User: The target is ketohydroxyglutarate aldolase from Cyanobacteriota.

Target sequence: MSKVNLSISVDENHMNKILEVADNLHSAGMNVQQVLDKLGILTGSCDLDKVETLSRVEGVSHVELSREYQLEPPESDIQ

Starting antibody Fv, numbered sequentially along each chain: VH: QITLKESGPTLVKPTQTLTLTCTFSGFSVNTFGVMNSWIRQPPGKALEWLALILSGGAKINNPSLKSRLTVTKDTSKNQVVLTMTNMDPVDTATYYCARYEGGIGFDYWGQGTLVTVSS VL: DIQMTQSPSSLSTSVGDRVTITCRASQGIIDNLAWYQQKPGKAPKLLIYEASTLASGVASRFSGSGSGTDFTFTISSLQPEDVATYFCQQGFNTSYTFGQGTKLEIK

Reply: Every structure and binding outcome here is a computed prediction, not a measurement.

User: Light-chain T94 rests against target Q34. What does T94Y do?

Reply: The modelled interaction gets much weaker, so the starting sequence remains the working design. The mutant has no reliable placement on the target, leaving no contacts to read. An aromatic ring may be too large for the space that threonine occupies.

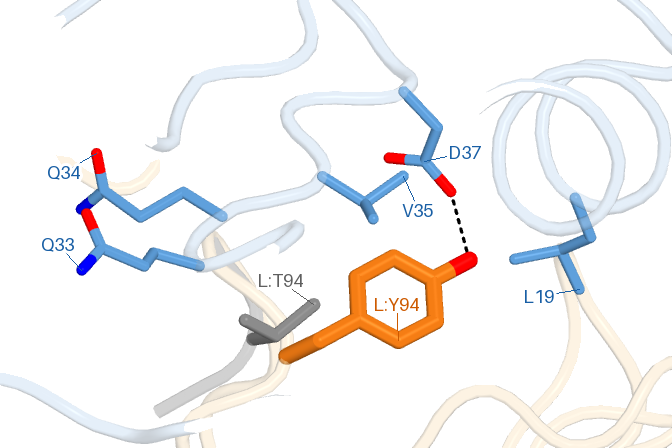
Light-chain T94Y, with the old side chain in gray, the new one in orange, and target L19, Q33, Q34, V35 and D37 in blue. Each close-up shows one of several predicted models, with close polar atoms joined by dashes; only those that persist from model to model count as bonds in the text.

User: Heavy-chain G56 hydrogen-bonds through its backbone to target D23. How does G56I fare?

Reply: Predicted binding is far weaker, and the mutation is dropped. No dependable complex emerges. Glycine allows backbone shapes that a branched residue resists, so isoleucine may distort the CDR-H2 loop where it meets that aspartate.

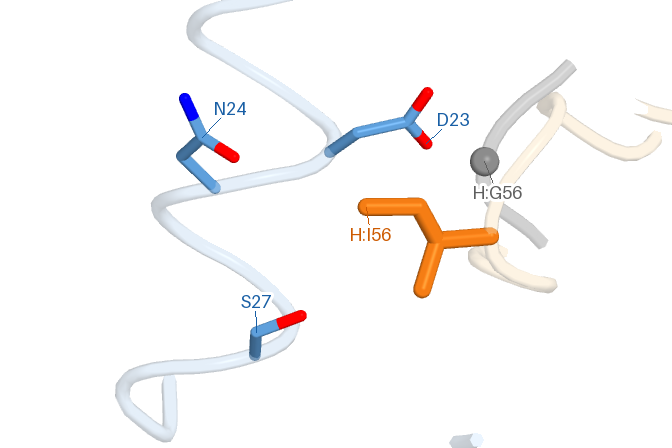
Heavy-chain G56I beside target D23, N24 and S27.

User: What about heavy-chain M35Y, where methionine lies against target L19?

Reply: This weakens the modelled interaction, and methionine stays. The mutant's position on the target is uncertain. Perhaps a rigid ring fits beside the leucine less easily than a flexible chain does.

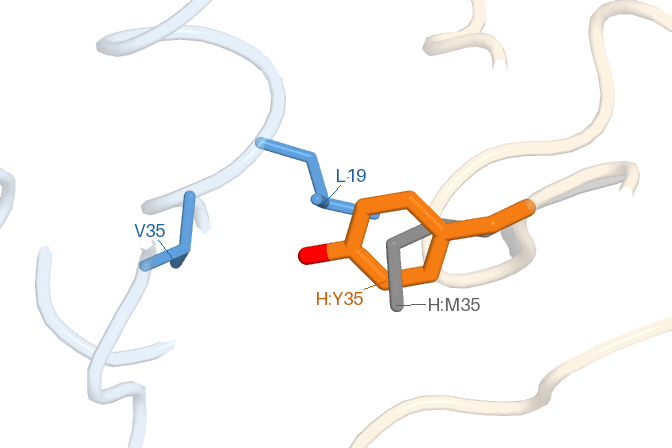
Heavy-chain M35Y with target L19 and V35.

User: Suppose heavy-chain M35R comes with heavy-chain S55A. The methionine contacts target L19, while the serine only grazes target D23.

Reply: The modelled interaction gets stronger, and this mutant becomes the working design. Heavy-chain R35 keeps the contact with target L19 and adds a salt bridge to target D37, while heavy-chain A55 still just grazes target D23. The binding pose shifts, and light-chain S95 gains a hydrogen bond to target Q34. Arginine plausibly suits the site by offering a hydrocarbon stem to the leucine and a positive tip to the aspartate, though this pair cannot separate the two mutations.

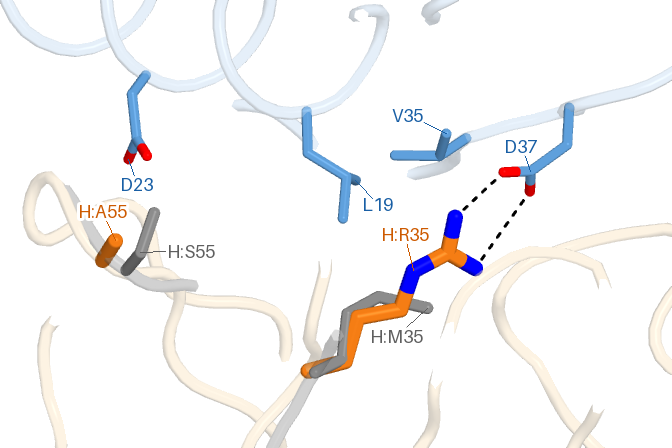
Heavy-chain M35R and S55A with target L19, D23, V35 and D37.

User: Heavy-chain A58 touches target D23 and H26, with a backbone hydrogen bond to the former, and light-chain N93 touches target Q34. What happens with A58V and N93V together?

Reply: The pair gives a weaker predicted interaction and is set aside. Heavy-chain V58 touches target D23, H26 and V32 but lacks the backbone bond. Light-chain V93 meets target Q34 and L36, and light-chain S95 loses a hydrogen bond to target Q34. The added nonpolar contact brings no net benefit, and this mutant alone cannot show which valine is responsible.

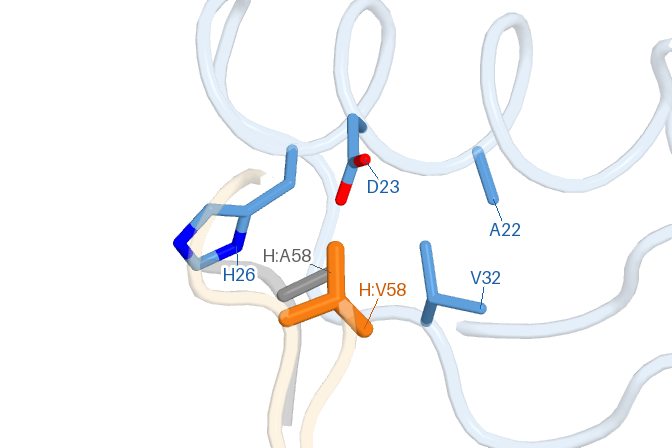
Heavy-chain A58V among target A22, D23, H26 and V32.

User: And light-chain I30Y with light-chain T94W? I30 brushes target K38 and L39, while T94 now hydrogen-bonds through its backbone to target Q34 and also bonds to the backbone of target V35.

Reply: Modelled binding weakens sharply, so neither is kept. No trustworthy pose is found. A bulky ring at light-chain 94 is the natural suspect, given T94Y, but I30Y may contribute.

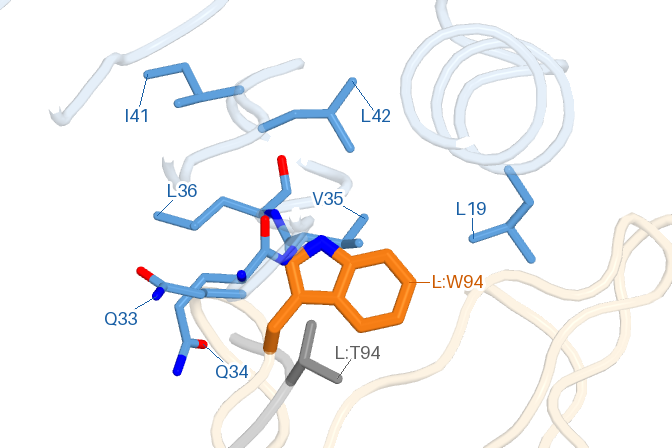
Light-chain T94W, laid onto the working design's pose, with target L19, Q33, Q34, V35, L36, I41 and L42.

User: Light-chain F92 sits against target L36 and L39. What comes of F92I?

Reply: The computed interaction is weaker, and phenylalanine is retained. Isoleucine makes only glancing contact with target V35 and L36. It is also hydrophobic, but probably lacks the reach and breadth to cover both leucines.

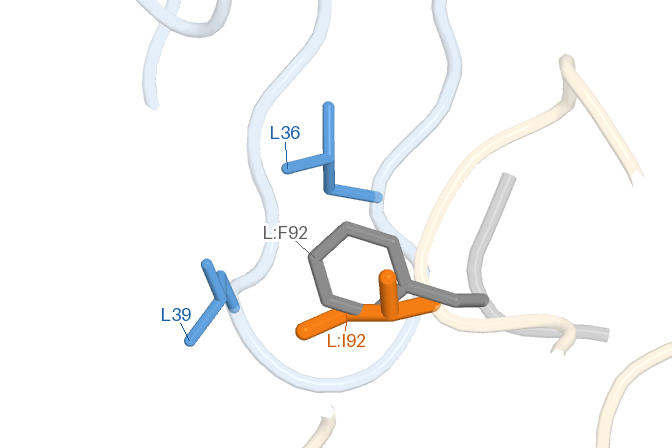
Light-chain F92I next to target L36 and L39.

User: Light-chain S95 hydrogen-bonds to target Q34 through both backbone and side chain. Does S95N change anything?

Reply: Predicted strength is about the same, and the working design keeps serine. Asparagine hardly reaches target Q34, which suggests that those hydrogen bonds contribute little overall.

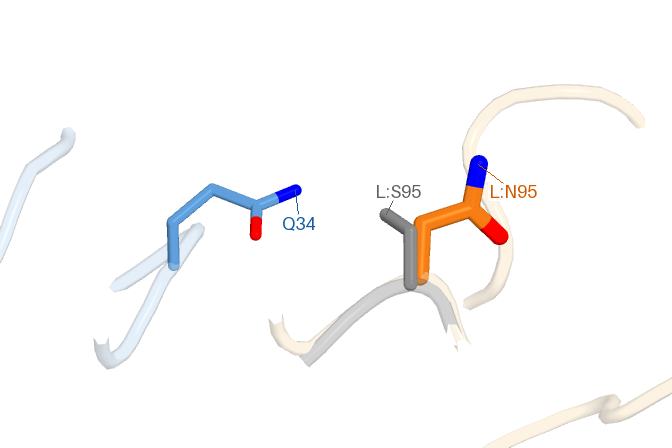
Light-chain S95N and target Q34.

User: How about heavy-chain V34I plus light-chain D31R? The valine skims target L19, and the aspartate forms a salt bridge with target K38.

Reply: Together they weaken the modelled interaction and are discarded. Heavy-chain I34 still skims target L19, whereas light-chain R31 has no consistent target contact. Losing the salt bridge and putting a positive charge near a lysine is the likelier cause, although neither mutation is tested alone.

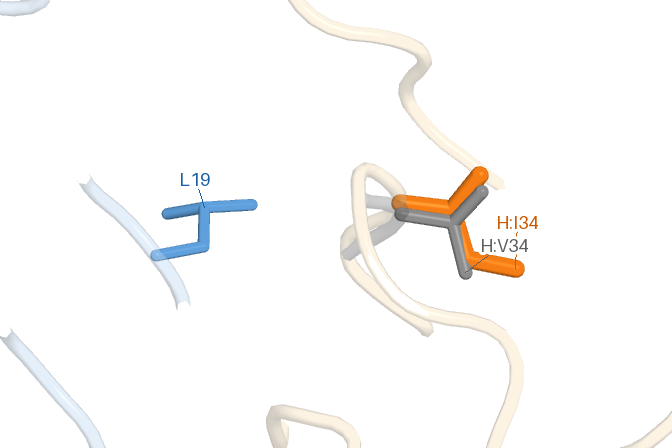
Heavy-chain V34I near target L19.

User: Heavy-chain G33 and A55 lightly touch target L19 and D23, respectively. What do G33R and A55V do as a pair?

Reply: Binding is predicted to weaken, so the working design stands. The antibody adopts a different pose, with heavy-chain R33 against target D23 and heavy-chain V55 against target H26. That arrangement may fit less well overall, but the loss cannot be assigned to either mutation.

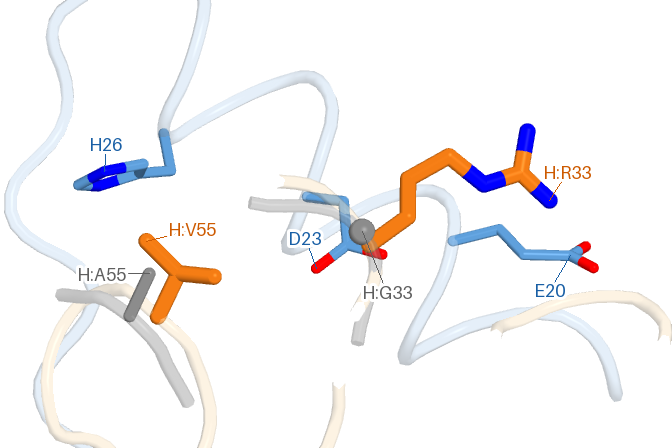
Heavy-chain G33R and A55V, with the old binder laid onto the new pose, beside target E20, D23 and H26.

User: Light-chain N32 lies against target K38. What is the result of N32D?

Reply: The modelled interaction strengthens, and N32D joins the working design. Aspartate still lies against target K38, and light-chain T94 gains packing with target Q34. No new salt bridge appears, but a negative charge of nearly the same size as asparagine probably complements the lysine better.

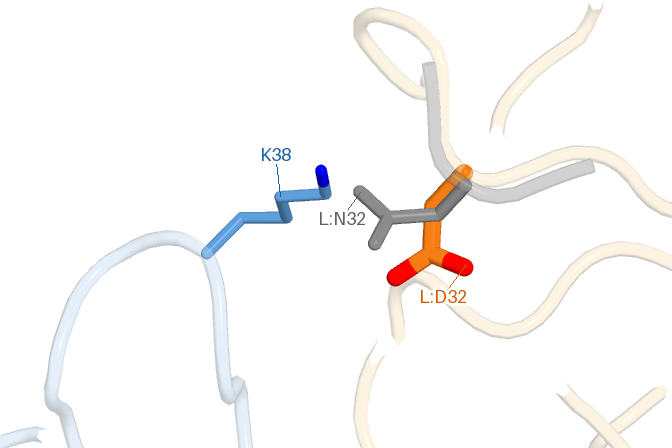
Light-chain N32D alongside target K38.

User: Heavy-chain I60 contacts target V32 and Q33. What if it is shortened by I60V?

Reply: A large drop in predicted binding follows, and isoleucine stays. Valine contacts target V35 instead of the original pair. Although only one carbon is removed, it may be needed to seat the antibody at this point along the target strand.

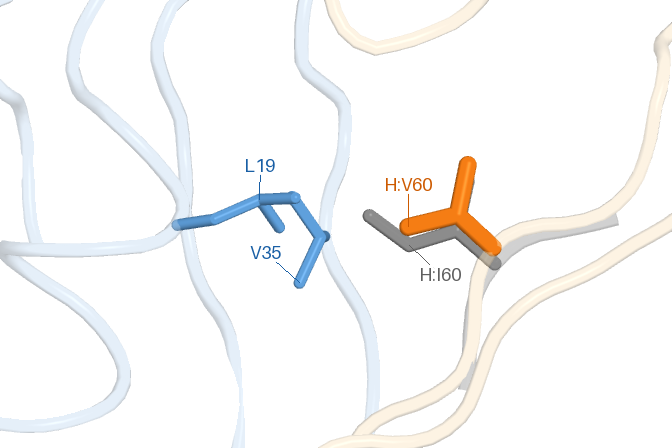
Heavy-chain I60V, with the old binder laid onto the new pose, near target L19 and V35.

User: What does heavy-chain A58V do alone? The alanine still touches target D23 and H26, with its backbone bond to the aspartate.

Reply: The modelled interaction is essentially unchanged, so alanine remains. Valine loses that bond and adds contact with target V32, possibly an even trade. This points toward light-chain N93V as the liability in the earlier pair, though the working design has since changed.

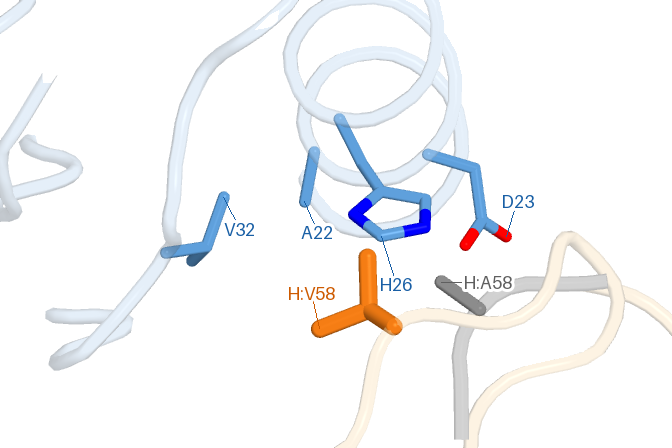
Heavy-chain A58V with target A22, D23, H26 and V32.

User: Heavy-chain R35 touches target L19 and forms the salt bridge with target D37. How does R35Y compare?

Reply: It makes the computed interaction much weaker, and arginine is kept. Tyrosine preserves the leucine contact but loses the salt bridge, and light-chain D32 ends up near the like charge of target D37. Target D23 gains a backbone bond from heavy-chain A55 but loses one from heavy-chain G57, along with its packing against heavy-chain A58. Light-chain T94 trades its hydrogen bond to target V35 for simple contact. The arginine therefore seems to help position both chains.

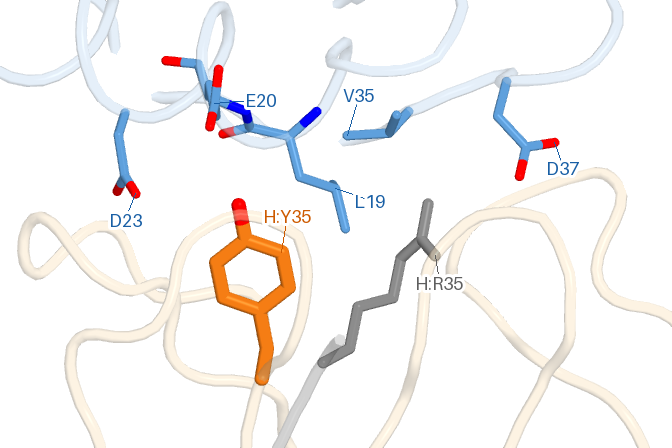
Heavy-chain R35Y amid target L19, E20, D23, V35 and D37.

User: Heavy-chain G33 makes only marginal contact with target L19. What happens with G33Y?

Reply: Predicted binding gets stronger, and the working design takes on G33Y. Tyrosine also has only marginal contact with target L19, so the contacts do not explain the gain.

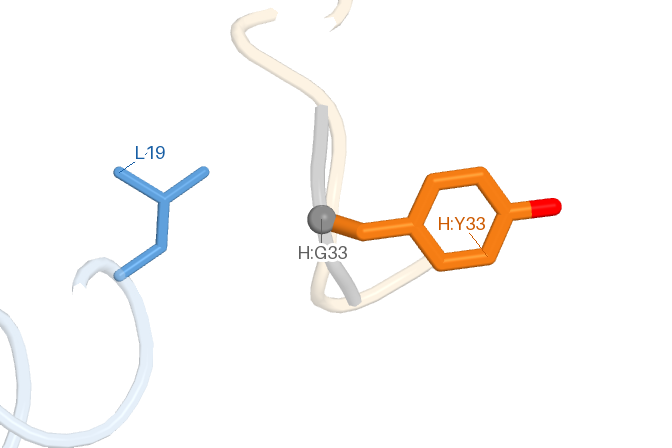
Heavy-chain G33Y beside target L19.

User: Consider heavy-chain R35L with light-chain T94F. The arginine engages target L19 and D37, and the threonine hydrogen-bonds to target Q34 and V35 while packing against the glutamine.

Reply: The modelled interaction is far weaker, and neither mutation carries forward. The complex cannot be placed with confidence. Leucine cannot form a salt bridge, and phenylalanine replaces a small polar side chain with a ring, so either or both could be responsible.

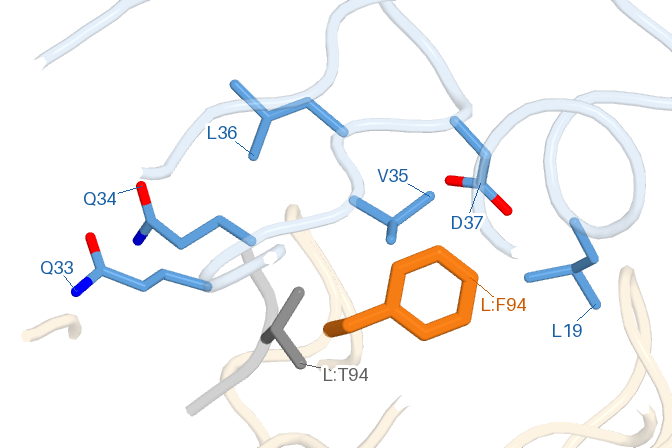
Light-chain T94F with target L19, Q33, Q34, V35, L36 and D37.

User: What about heavy-chain I60Y, at the isoleucine resting on target V32 and Q33?

Reply: Computed binding weakens greatly, leaving the working design as it is. Tyrosine touches target Q33 but no longer V32. Target D23 loses its bond from heavy-chain G57 and its packing with heavy-chain A58, while light-chain T94 rests against target V35 instead of hydrogen-bonding to it. Since both a smaller and a larger residue fare badly, this site appears to need a close match in shape.

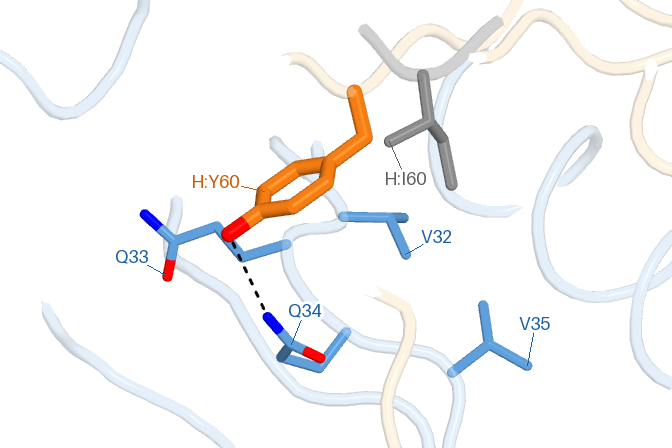
Heavy-chain I60Y along target V32, Q33, Q34 and V35.

User: Which design comes out best overall?

Reply: It is the one carrying heavy-chain G33Y, M35R and S55A with light-chain N32D. Its modelled interaction is much stronger than that of the start, and its interface is predicted with confidence.

Its sequence is: VH: QITLKESGPTLVKPTQTLTLTCTFSGFSVNTFYVRNSWIRQPPGKALEWLALILAGGAKINNPSLKSRLTVTKDTSKNQVVLTMTNMDPVDTATYYCARYEGGIGFDYWGQGTLVTVSS VL: DIQMTQSPSSLSTSVGDRVTITCRASQGIIDDLAWYQQKPGKAPKLLIYEASTLASGVASRFSGSGSGTDFTFTISSLQPEDVATYFCQQGFNTSYTFGQGTKLEIK

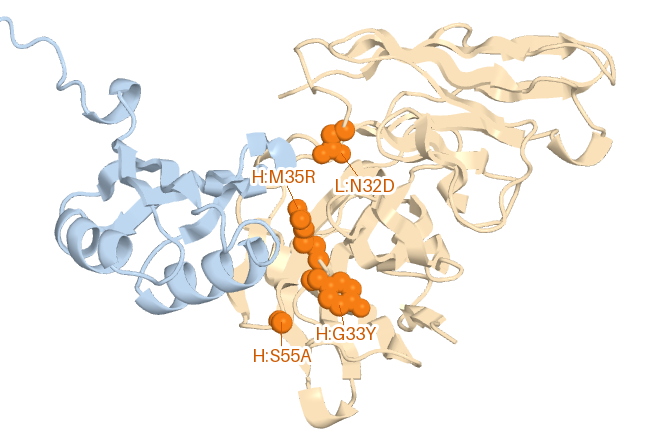
The whole final complex, with the target in pale blue, the binder in pale orange, and side chains that differ from the start as orange spheres.

User: What does this target want from a binder?

Reply: The predictions favor complementary charges around target D37 and K38. Arginine at heavy-chain 35 pairs with the aspartate while covering target L19. Acidic residues surround the lysine, with light-chain D31 and E50 forming salt bridges and D32 lying alongside.

On the target helix bearing D23, they favor glycine at heavy-chain 56, in a loop whose G56, G57 and A58 backbones bond to that aspartate. Heavy-chain F32 and L54 also rest on this helix, though neither is varied. Tyrosine is preferred to glycine at heavy-chain 33, for no evident reason.

Along the target strand from V32 to L36, they favor isoleucine at heavy-chain 60 and a small, hydrogen-bonding threonine at light-chain 94. Just beyond it, the ring of light-chain F92 covers target K38 and L39.

The changes to avoid, by these predictions, are aromatic rings at light-chain 94, tyrosine at heavy-chain 35, isoleucine at heavy-chain 56 or light-chain 92, resizing heavy-chain I60, and probably a positive charge facing target K38.